# Nanobody variants against a Clostridium N-acetyltransferase

The target is an N-acetyltransferase from Clostridium.

Target sequence: MKIRLIEEHELNKVKSIYDNVVKEMNLRGLYNWNESYPNTEIIFKDISNKHLYGIEASGEIVAVATINDYAYDVYNDIAWQVDGPFLSFHRIAVSPSHRGKGYGRKMIDFVEEMAKEKKCNSIRISAYHKNENAVNLYKNLGYVHVGEMMSMRDIVEPFLCLEKSIM

Starting nanobody, numbered sequentially rather than by an antibody scheme: EVQLVESGGGVVQPGGSLRLSCAASGFILSRYASYWYRQAAGIERELIASIDIDGDGLYVKSVKGRFTISRDNSENTMYLQMNSLRAEDTGLYYCATDHRIPPEFGDELHWGQGTLVTVSS

Co-folded model of the target and the binder:
């Protein structure tokens, strides 16, 4: 098992993972991901920016996440408790055929290790407020709810902003 | 105030060349990925090239080998060198950057106003 950057030729494999995760989320009544997000253009950008990481097991991509340190303008409106350098992860997904094997947690552990290696003080993430399983998972992992942002995509609904101190 | 200003568009014959510029102010351009998009009449904007924080460019098939994206960090400006231009390259060219909002919250890039490229004989 290896965690590595996703390469350009793997774009369609990643798109398939997201499509299958979107189907499952929509069946559960979660619509923050859909036909327009995450789309091929977003995946292309994540790959080209060298932000898209994948877990490879037995020659197969089984989970993905986008990891960056962008200081987005909108972060200025959030009451982050930990100042200084930070890392963020976005669009974390586990292939549905590989669920229940700890790959989601392993990706989060990887991001937290990367944050320590880069001397970051914190990790900043967001989670759709109705995705209670994800929100509870992050809180159980030590992420603290520090603010909210309203989505402006398809539905104007809150995303919770969560933060974990890395010291 | 964040601004992106494109320049360098014009009328050119097929096979010709143009160099587009995108001057940024209000933020450090090299801290974020940046993009060129183009929009032909009656069509949605399409991503054609990207440049990452290391200065590495990536291209869609229709422009690969003909267009080169680059950035001059001392000038806070990125460029699109367009060679071997074709009639289908006609359109409004926009620069854009990821620094405003994460994509999960909205489809909101910082955009310039665009510069027109016309390829005609």
């Amino acid at each position: 098992m290896k965690i590595r950057l996703i390469e350009e030729h793997e774009l369609n494999k990643v798109k398939s993972i997201y499509d299958n995760v979107v189907k499952e989320m929509n069946l559960r009544g979660l619509y923050n991901w859909n036909e327009s997000y995450p789309n091929t253009e977003i995946i292309f950008k994540d790959i080209s920016n060298k932000h898209l990481y994948g877990i490879e097991a037995s020659g197969e991509i089984v989970a993905v996440a986008t990891i960056n340190d962008y200081a987005y303008d909108v972060y200025n409106d959030i009451a982050w408790q930990v100042d200084g350098p930070f890392l963020s992860f976005h669009r974390i997904a586990v292939s549905p055929s590989h669920r229940g094997k700890g790959y989601g947690r392993k990706m989060i552990d990887f991001v937290e290790e990367m944050a320590k290696e880069k001397k970051c003080n914190s990790i900043r993430i967001s989670a759709y407020h109705k995705n209670e399983n994800a929100v509870n998972l992050y809180k159980n992992l030590g992420y603290v709810h520090v603010g909210e942002m309203m989505s402006m995509r398809d539905i104007v609904e809150p995303f919770l902003c969560l933060e974990k101190s890395i010291m | 105030e964040v601004q992106l200003v494109e320049s360098g568009g014009g009328v050119v014959q097929p096979g010709g060349s143009l160099r587009l510029s995108c001057a940024a102010s209000g933020f450090i351009l090299s801290r974020y990925a940046s993009y060129w998009y183009r929009q032909a009449a009656g069509i949605e904007r399409e991503l054609i090239a990207s440049i990452d924080i290391d200065g590495d460019g990536l291209y869609v098939k229709s422009v690969k080998g003909r267009f080169t994206i680059s950035r001059d960090n001392s000038e806070n400006t990125m460029y699109l060198q367009m060679n071997s231009l074709r009639a289908e390259d006609t359109g409004l060219y926009y620069c854009a950057t990821d620094h405003r909002i994460p994509p999960e919250f909205g489809d909101e890039l910082h955009w310039g106003q665009g510069t027109l490229v016309t390829v005609s004989s």

All structures and outcomes described here are computational predictions, and none has been tested experimentally.

## 1. D107T

The first variant carries D107T in the binder's CDR3, where the aspartate only grazes target R153. It ranks far lower than the starting design, which remains the incumbent. The variant cannot be placed on the target with confidence. Losing a negative charge near R153 may matter, but so marginal a contact hardly explains the size of the drop.

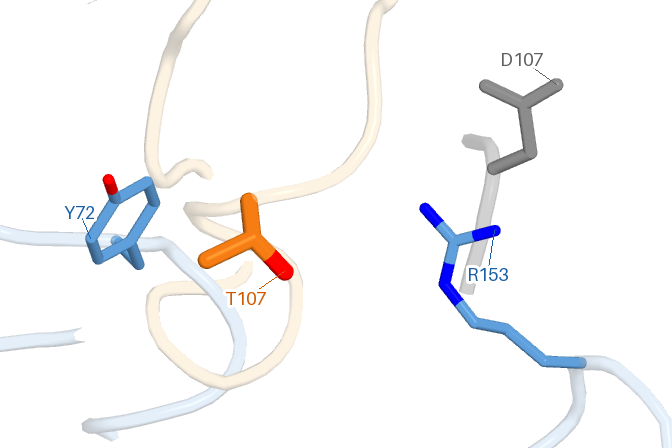
Binder mutation D107T laid onto the earlier pose, with the old side chain in gray, the new one in orange, and target Y72 and R153 in blue. These views use one predicted model apiece and draw its polar contacts as dashes; the discussion ignores those that don't recur across predictions.

## 2. E108N

E108N neutralizes the next CDR3 residue, a glutamate with no persistent target contact. The result is a large predicted gain, and this variant becomes the incumbent. The asparagine finds no steady partner either, and binder E104 loses its backbone hydrogen bond to target Y37. The contacts do not explain the gain, which may reflect a change in the loop's charge or preferred shape.

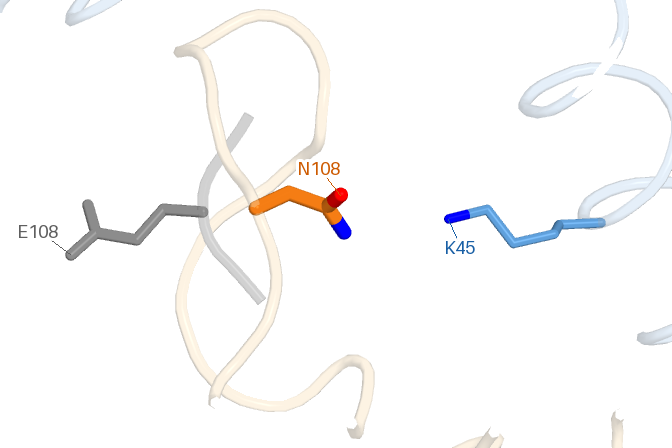
Binder mutation E108N, shown with target K45.

## 3. D52N

In CDR2, D52N replaces an aspartate that forms a salt bridge with target K50. The variant ranks lower and is set aside. The asparagine hydrogen-bonds to the backbone of target S48 and rests against N49, while binder S50 gains a hydrogen bond to S48 and binder P103 meets target Y37. In this background, the new contacts apparently do not repay the lost charge pair.

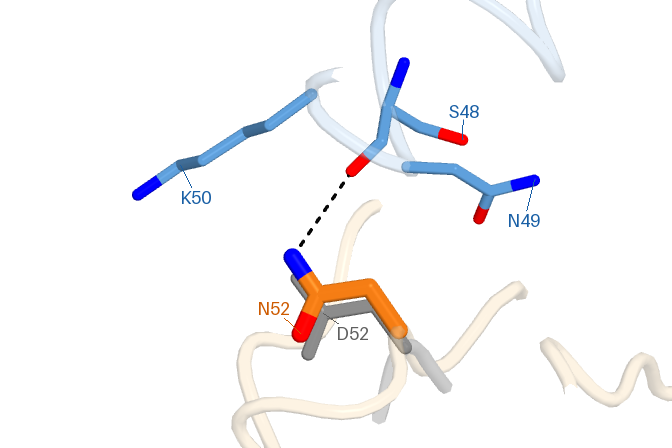
Binder mutation D52N beside target S48, N49 and K50.

## 4. R100P

R100P alters a CDR3 residue whose main chain hydrogen-bonds to the backbone of target D73 and V74. It is predicted to destabilize the complex severely, and no reliable binding mode emerges. Proline lacks an amide hydrogen and restricts backbone geometry, so it probably disrupts this pairing with the target loop.

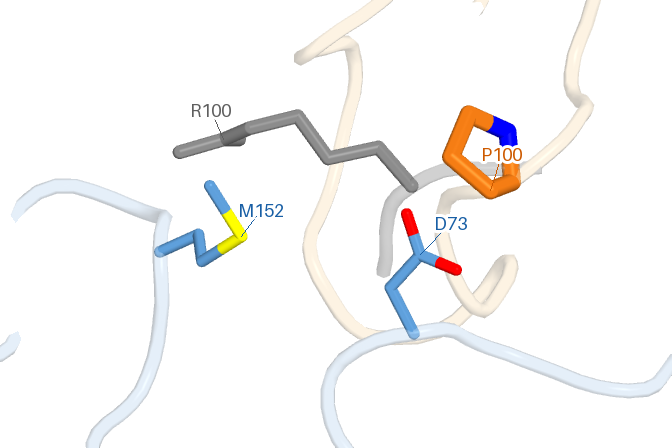
Binder mutation R100P, shown with target D73 and M152.

## 5. Y35W and L109W

This variant combines Y35W in CDR1 with L109W in CDR3. Binder Y35 lies against target K45 and hydrogen-bonds to N49, whereas binder L109 merely brushes K45. The pair ranks far below the incumbent, and its position on the target is uncertain. Two bulky indole rings may crowd the helix bearing K45, although this variant cannot separate their effects.

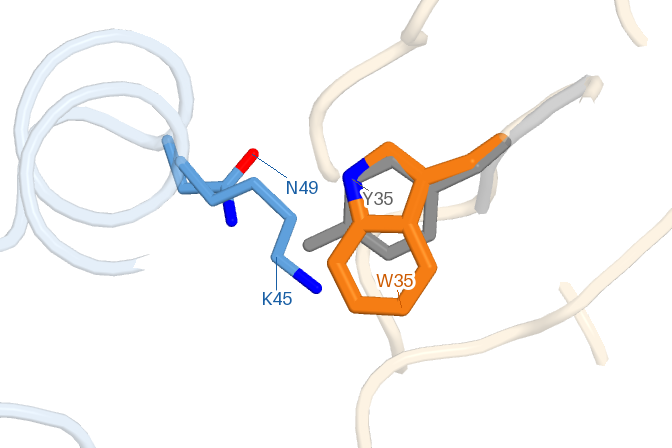
Binder mutation Y35W laid onto the earlier pose, with target K45 and N49.

## 6. S50D and E104F

S50D changes a CDR2 serine in light contact with target S48. Alongside it, E104F replaces a CDR3 glutamate that hydrogen-bonds to target Y37 and H90, leans on that tyrosine and forms a salt bridge with target R91. Together they produce a large predicted loss, with no dependable model of the complex. Phenylalanine cannot supply the glutamate's polar interactions, which is a plausible cause, but the added charge at binder position 50 could also contribute.

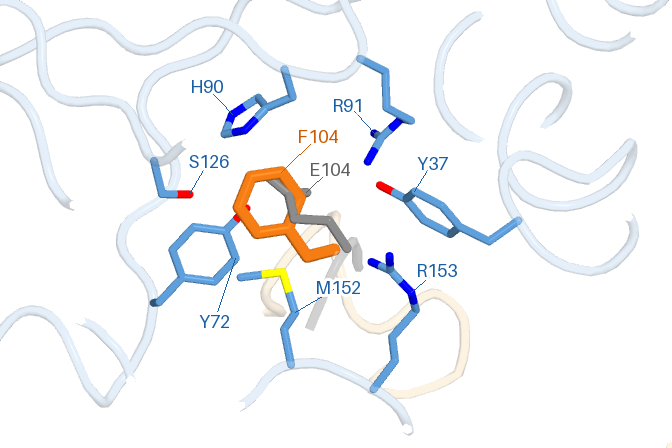
Binder mutation E104F among target Y37, Y72, H90, R91, S126, M152 and R153.

## 7. P103L

P103L replaces a CDR3 proline whose backbone hydrogen-bonds to target R153. The mutation is predicted to diminish binding sharply. No trustworthy placement is found, so the leucine's contacts are unknown. The proline ring may hold the loop in a shape that a larger, more flexible residue cannot maintain.

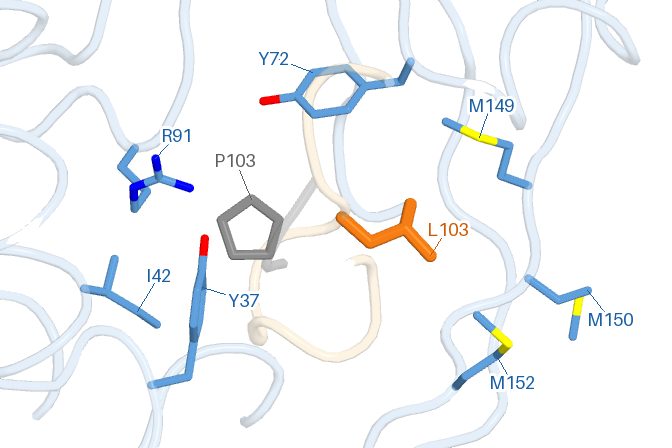
Binder mutation P103L laid onto the earlier pose, with target Y37, I42, Y72, R91, M149, M150 and M152.

## 8. I53F

I53F enlarges a CDR2 residue that just reaches target Y70. The variant ranks far lower. The phenylalanine does settle against Y70, but binder Y32 loses its packing with target A71. The ring may therefore gain its contact by disturbing the neighboring fit of CDR1.

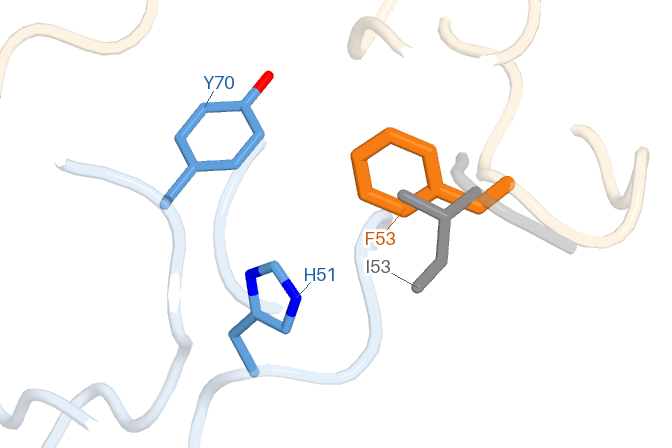
Binder mutation I53F near target H51 and Y70.

## 9. H99Y

In CDR3, H99Y replaces a histidine that rests on target D73 and shares a main-chain hydrogen bond with it. A large predicted loss follows, so the incumbent still carries only E108N. The tyrosine leaves D73 and only skims target A71 and Y72, while binder F105 loses contact with target S126. That more distant change suggests that the larger ring perturbs how the whole loop sits.

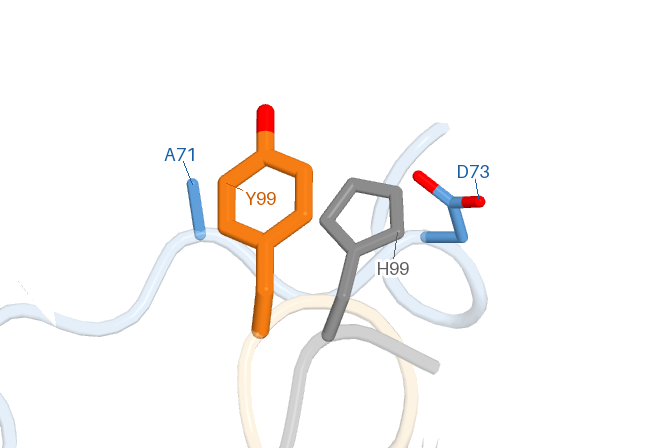
Binder mutation H99Y, shown with target A71 and D73.

## 10. Y32V and H99K

Y32V replaces a CDR1 tyrosine that lies against target Y70 and A71 and hydrogen-bonds to the A71 backbone. H99K simultaneously replaces the histidine paired with target D73. The combination is predicted to boost binding greatly and becomes the incumbent, retaining E108N.

Neither new residue holds a steady target contact, but the nanobody shifts. Binder S50 gains a hydrogen bond to target S48, and binder L58 and V60 meet target E8 and F44, respectively. Hydrogen bonds from binder A33, R100 and E104 to target Y70, D73 and H90, respectively, disappear. The gain probably comes from this repositioning and cannot be assigned to either mutation alone.

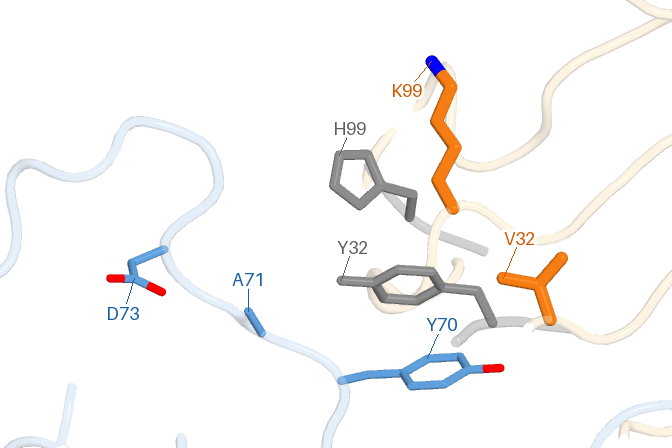
Binder mutations Y32V and H99K, with target Y70, A71 and D73.

## 11. P102A and E104A

P102A and E104A trim two CDR3 residues. In the incumbent, P102 nestles against target Y70, A71 and Y72. E104 lies against target Y37, M152 and R153, forming hydrogen bonds to that tyrosine and the R153 backbone as well as a salt bridge with R91. The variant ranks far lower and has no well-defined binding mode. Lost proline rigidity, lost glutamate interactions or both could be responsible.

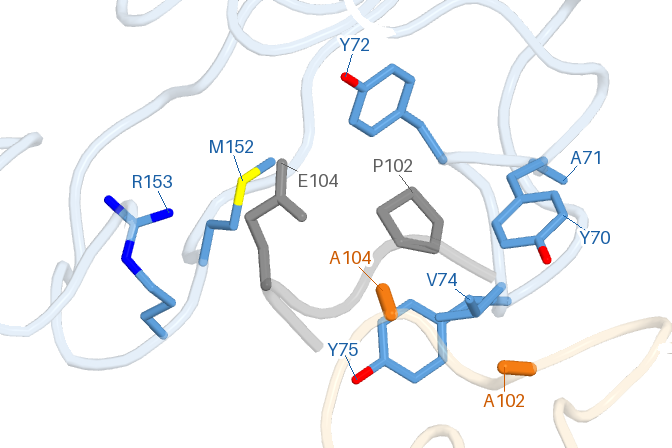
Binder mutations P102A and E104A laid onto the earlier pose, with target Y70, A71, Y72, V74, Y75, M152 and R153.

## 12. R100F

R100F replaces the CDR3 arginine, which now forms a salt bridge with target D69, rests on Y70 and pairs with the backbone of A71. The mutation is predicted to destabilize the complex strongly. The phenylalanine's backbone pairs with target D73 instead, and neighboring contacts rearrange. Binder D98 and P102 leave target Y70, and P102 replaces binder I101 against target V74. New contacts from binder P103 and E104 apparently fail to compensate, suggesting that the arginine helps anchor the loop.

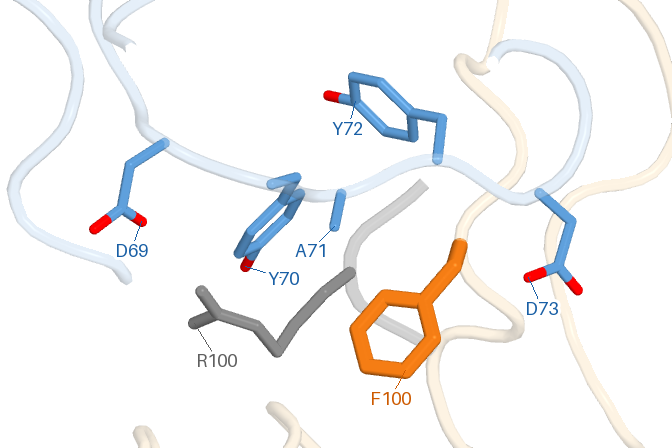
Binder mutation R100F along target D69, Y70, A71, Y72 and D73.

## 13. D56K and R100K

D56K reverses the charge of a CDR2 residue paired with target K50, while R100K changes the CDR3 partner of target D69. The predicted loss is large. Binder K56 has no stable contact, and K100 keeps the interactions with target Y70 and A71 but not the salt bridge. Binder A33 and D98 gain contacts with target N49, but packing is lost at target F44, S48 and V74. Repulsion from K50 and lysine's imperfect mimicry of arginine are both plausible causes, and neither is isolated here.

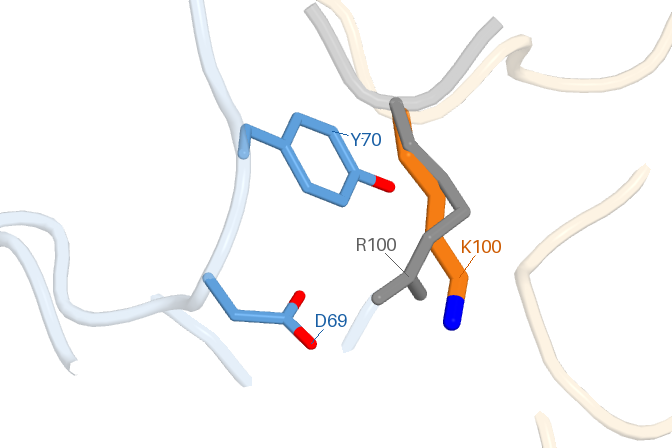
Binder mutation R100K beside target D69 and Y70.

## 14. Y35W

Y35W now appears alone, replacing the CDR1 tyrosine that lies against target K45 and hydrogen-bonds to N49. It ranks far below the incumbent. The tryptophan spreads across target K45, S48 and N49 without forming the hydrogen bond, and binder I101 loses contact with target V74. This polar helix surface seems better suited to tyrosine's size and hydroxyl than to a broader ring.

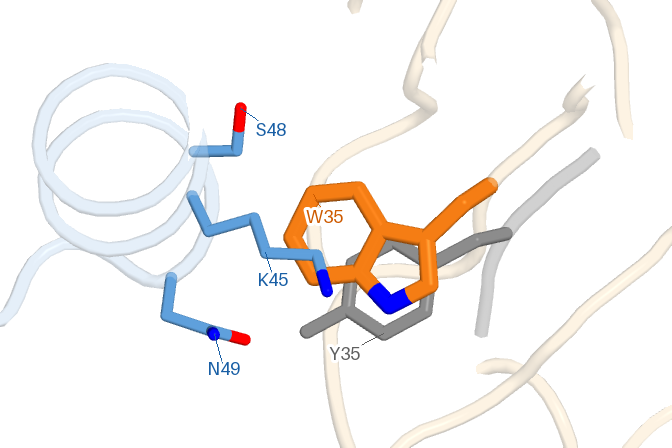
Binder mutation Y35W, shown with target K45, S48 and N49.

## 15. D52N

D52N is applied to the current incumbent, where the CDR2 aspartate still forms a salt bridge with target K50. The variant ranks higher and becomes the incumbent. The asparagine hydrogen-bonds to the backbone of target S48, and binder D54 also loses its salt bridge to K50, leaving binder D56 paired with that lysine.

The same hydrogen bond forms in variant 3, which ranks lower, so it cannot alone explain the gain. The shifted pose that accompanies Y32V and H99K may make a neutral residue more suitable here.

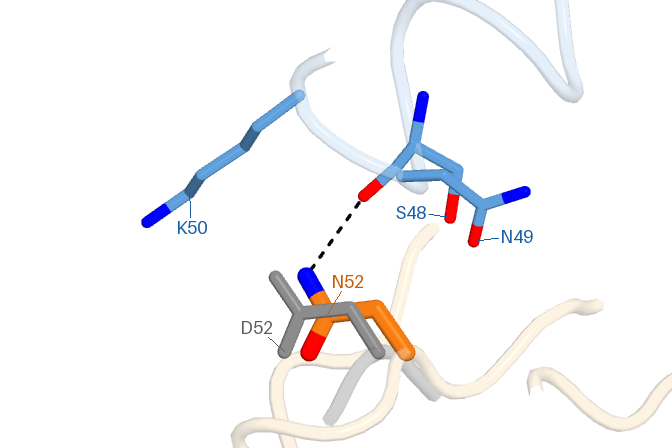
Binder mutation D52N with target S48, N49 and K50.

## The highest-ranked design

Variant 15 is the best overall, combining Y32V, D52N, H99K and E108N. It ranks far higher than the start, and its interface is predicted with confidence.

Final sequence: EVQLVESGGGVVQPGGSLRLSCAASGFILSRVASYWYRQAAGIERELIASINIDGDGLYVKSVKGRFTISRDNSENTMYLQMNSLRAEDTGLYYCATDKRIPPEFGDNLHWGQGTLVTVSS

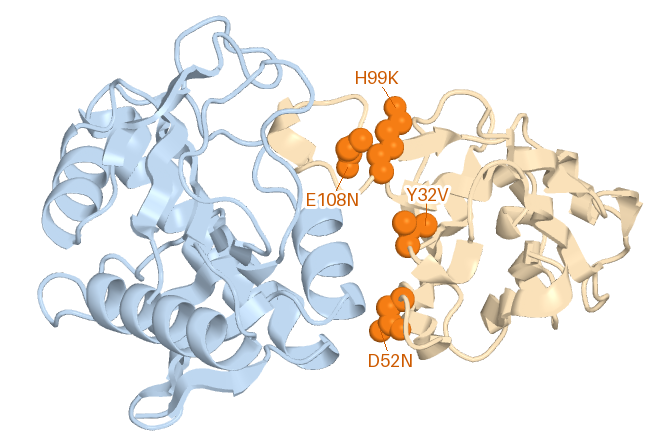
The final complex, with the target in pale blue, the binder in pale orange and side chains that differ from the start as orange spheres.

## What the target wants from a binder

The predictions favor a CDR3 that combines charged anchors with close packing. Binder R100 pairs with target D69, and binder E104 with target R91. Around them, binder D98 engages target Y70, I101 covers target V74, and the prolines at 102 and 103 provide compact, rigid surfaces. The aromatic binder F105 lies against target Y72, Y75 and M149.

Along the target helix, the models favor tyrosine at binder position 35, supported by hydrogen bonds from binder Y37 and S50 and by hydrophobic binder L47, L58 and V60 around target F44. An acidic binder residue at 56 complements target K50. Evidence for binder positions 50, 56, 102 and 104 comes from paired mutations, and unmutated positions are judged on contacts alone.

The predictions also favor asparagine at binder position 108 and the V32 and K99 pair, with N52 preferred only alongside that pair. They disfavor larger aromatic residues at binder positions 35, 53 and 99, and the tested replacements of R100, P103 and D107.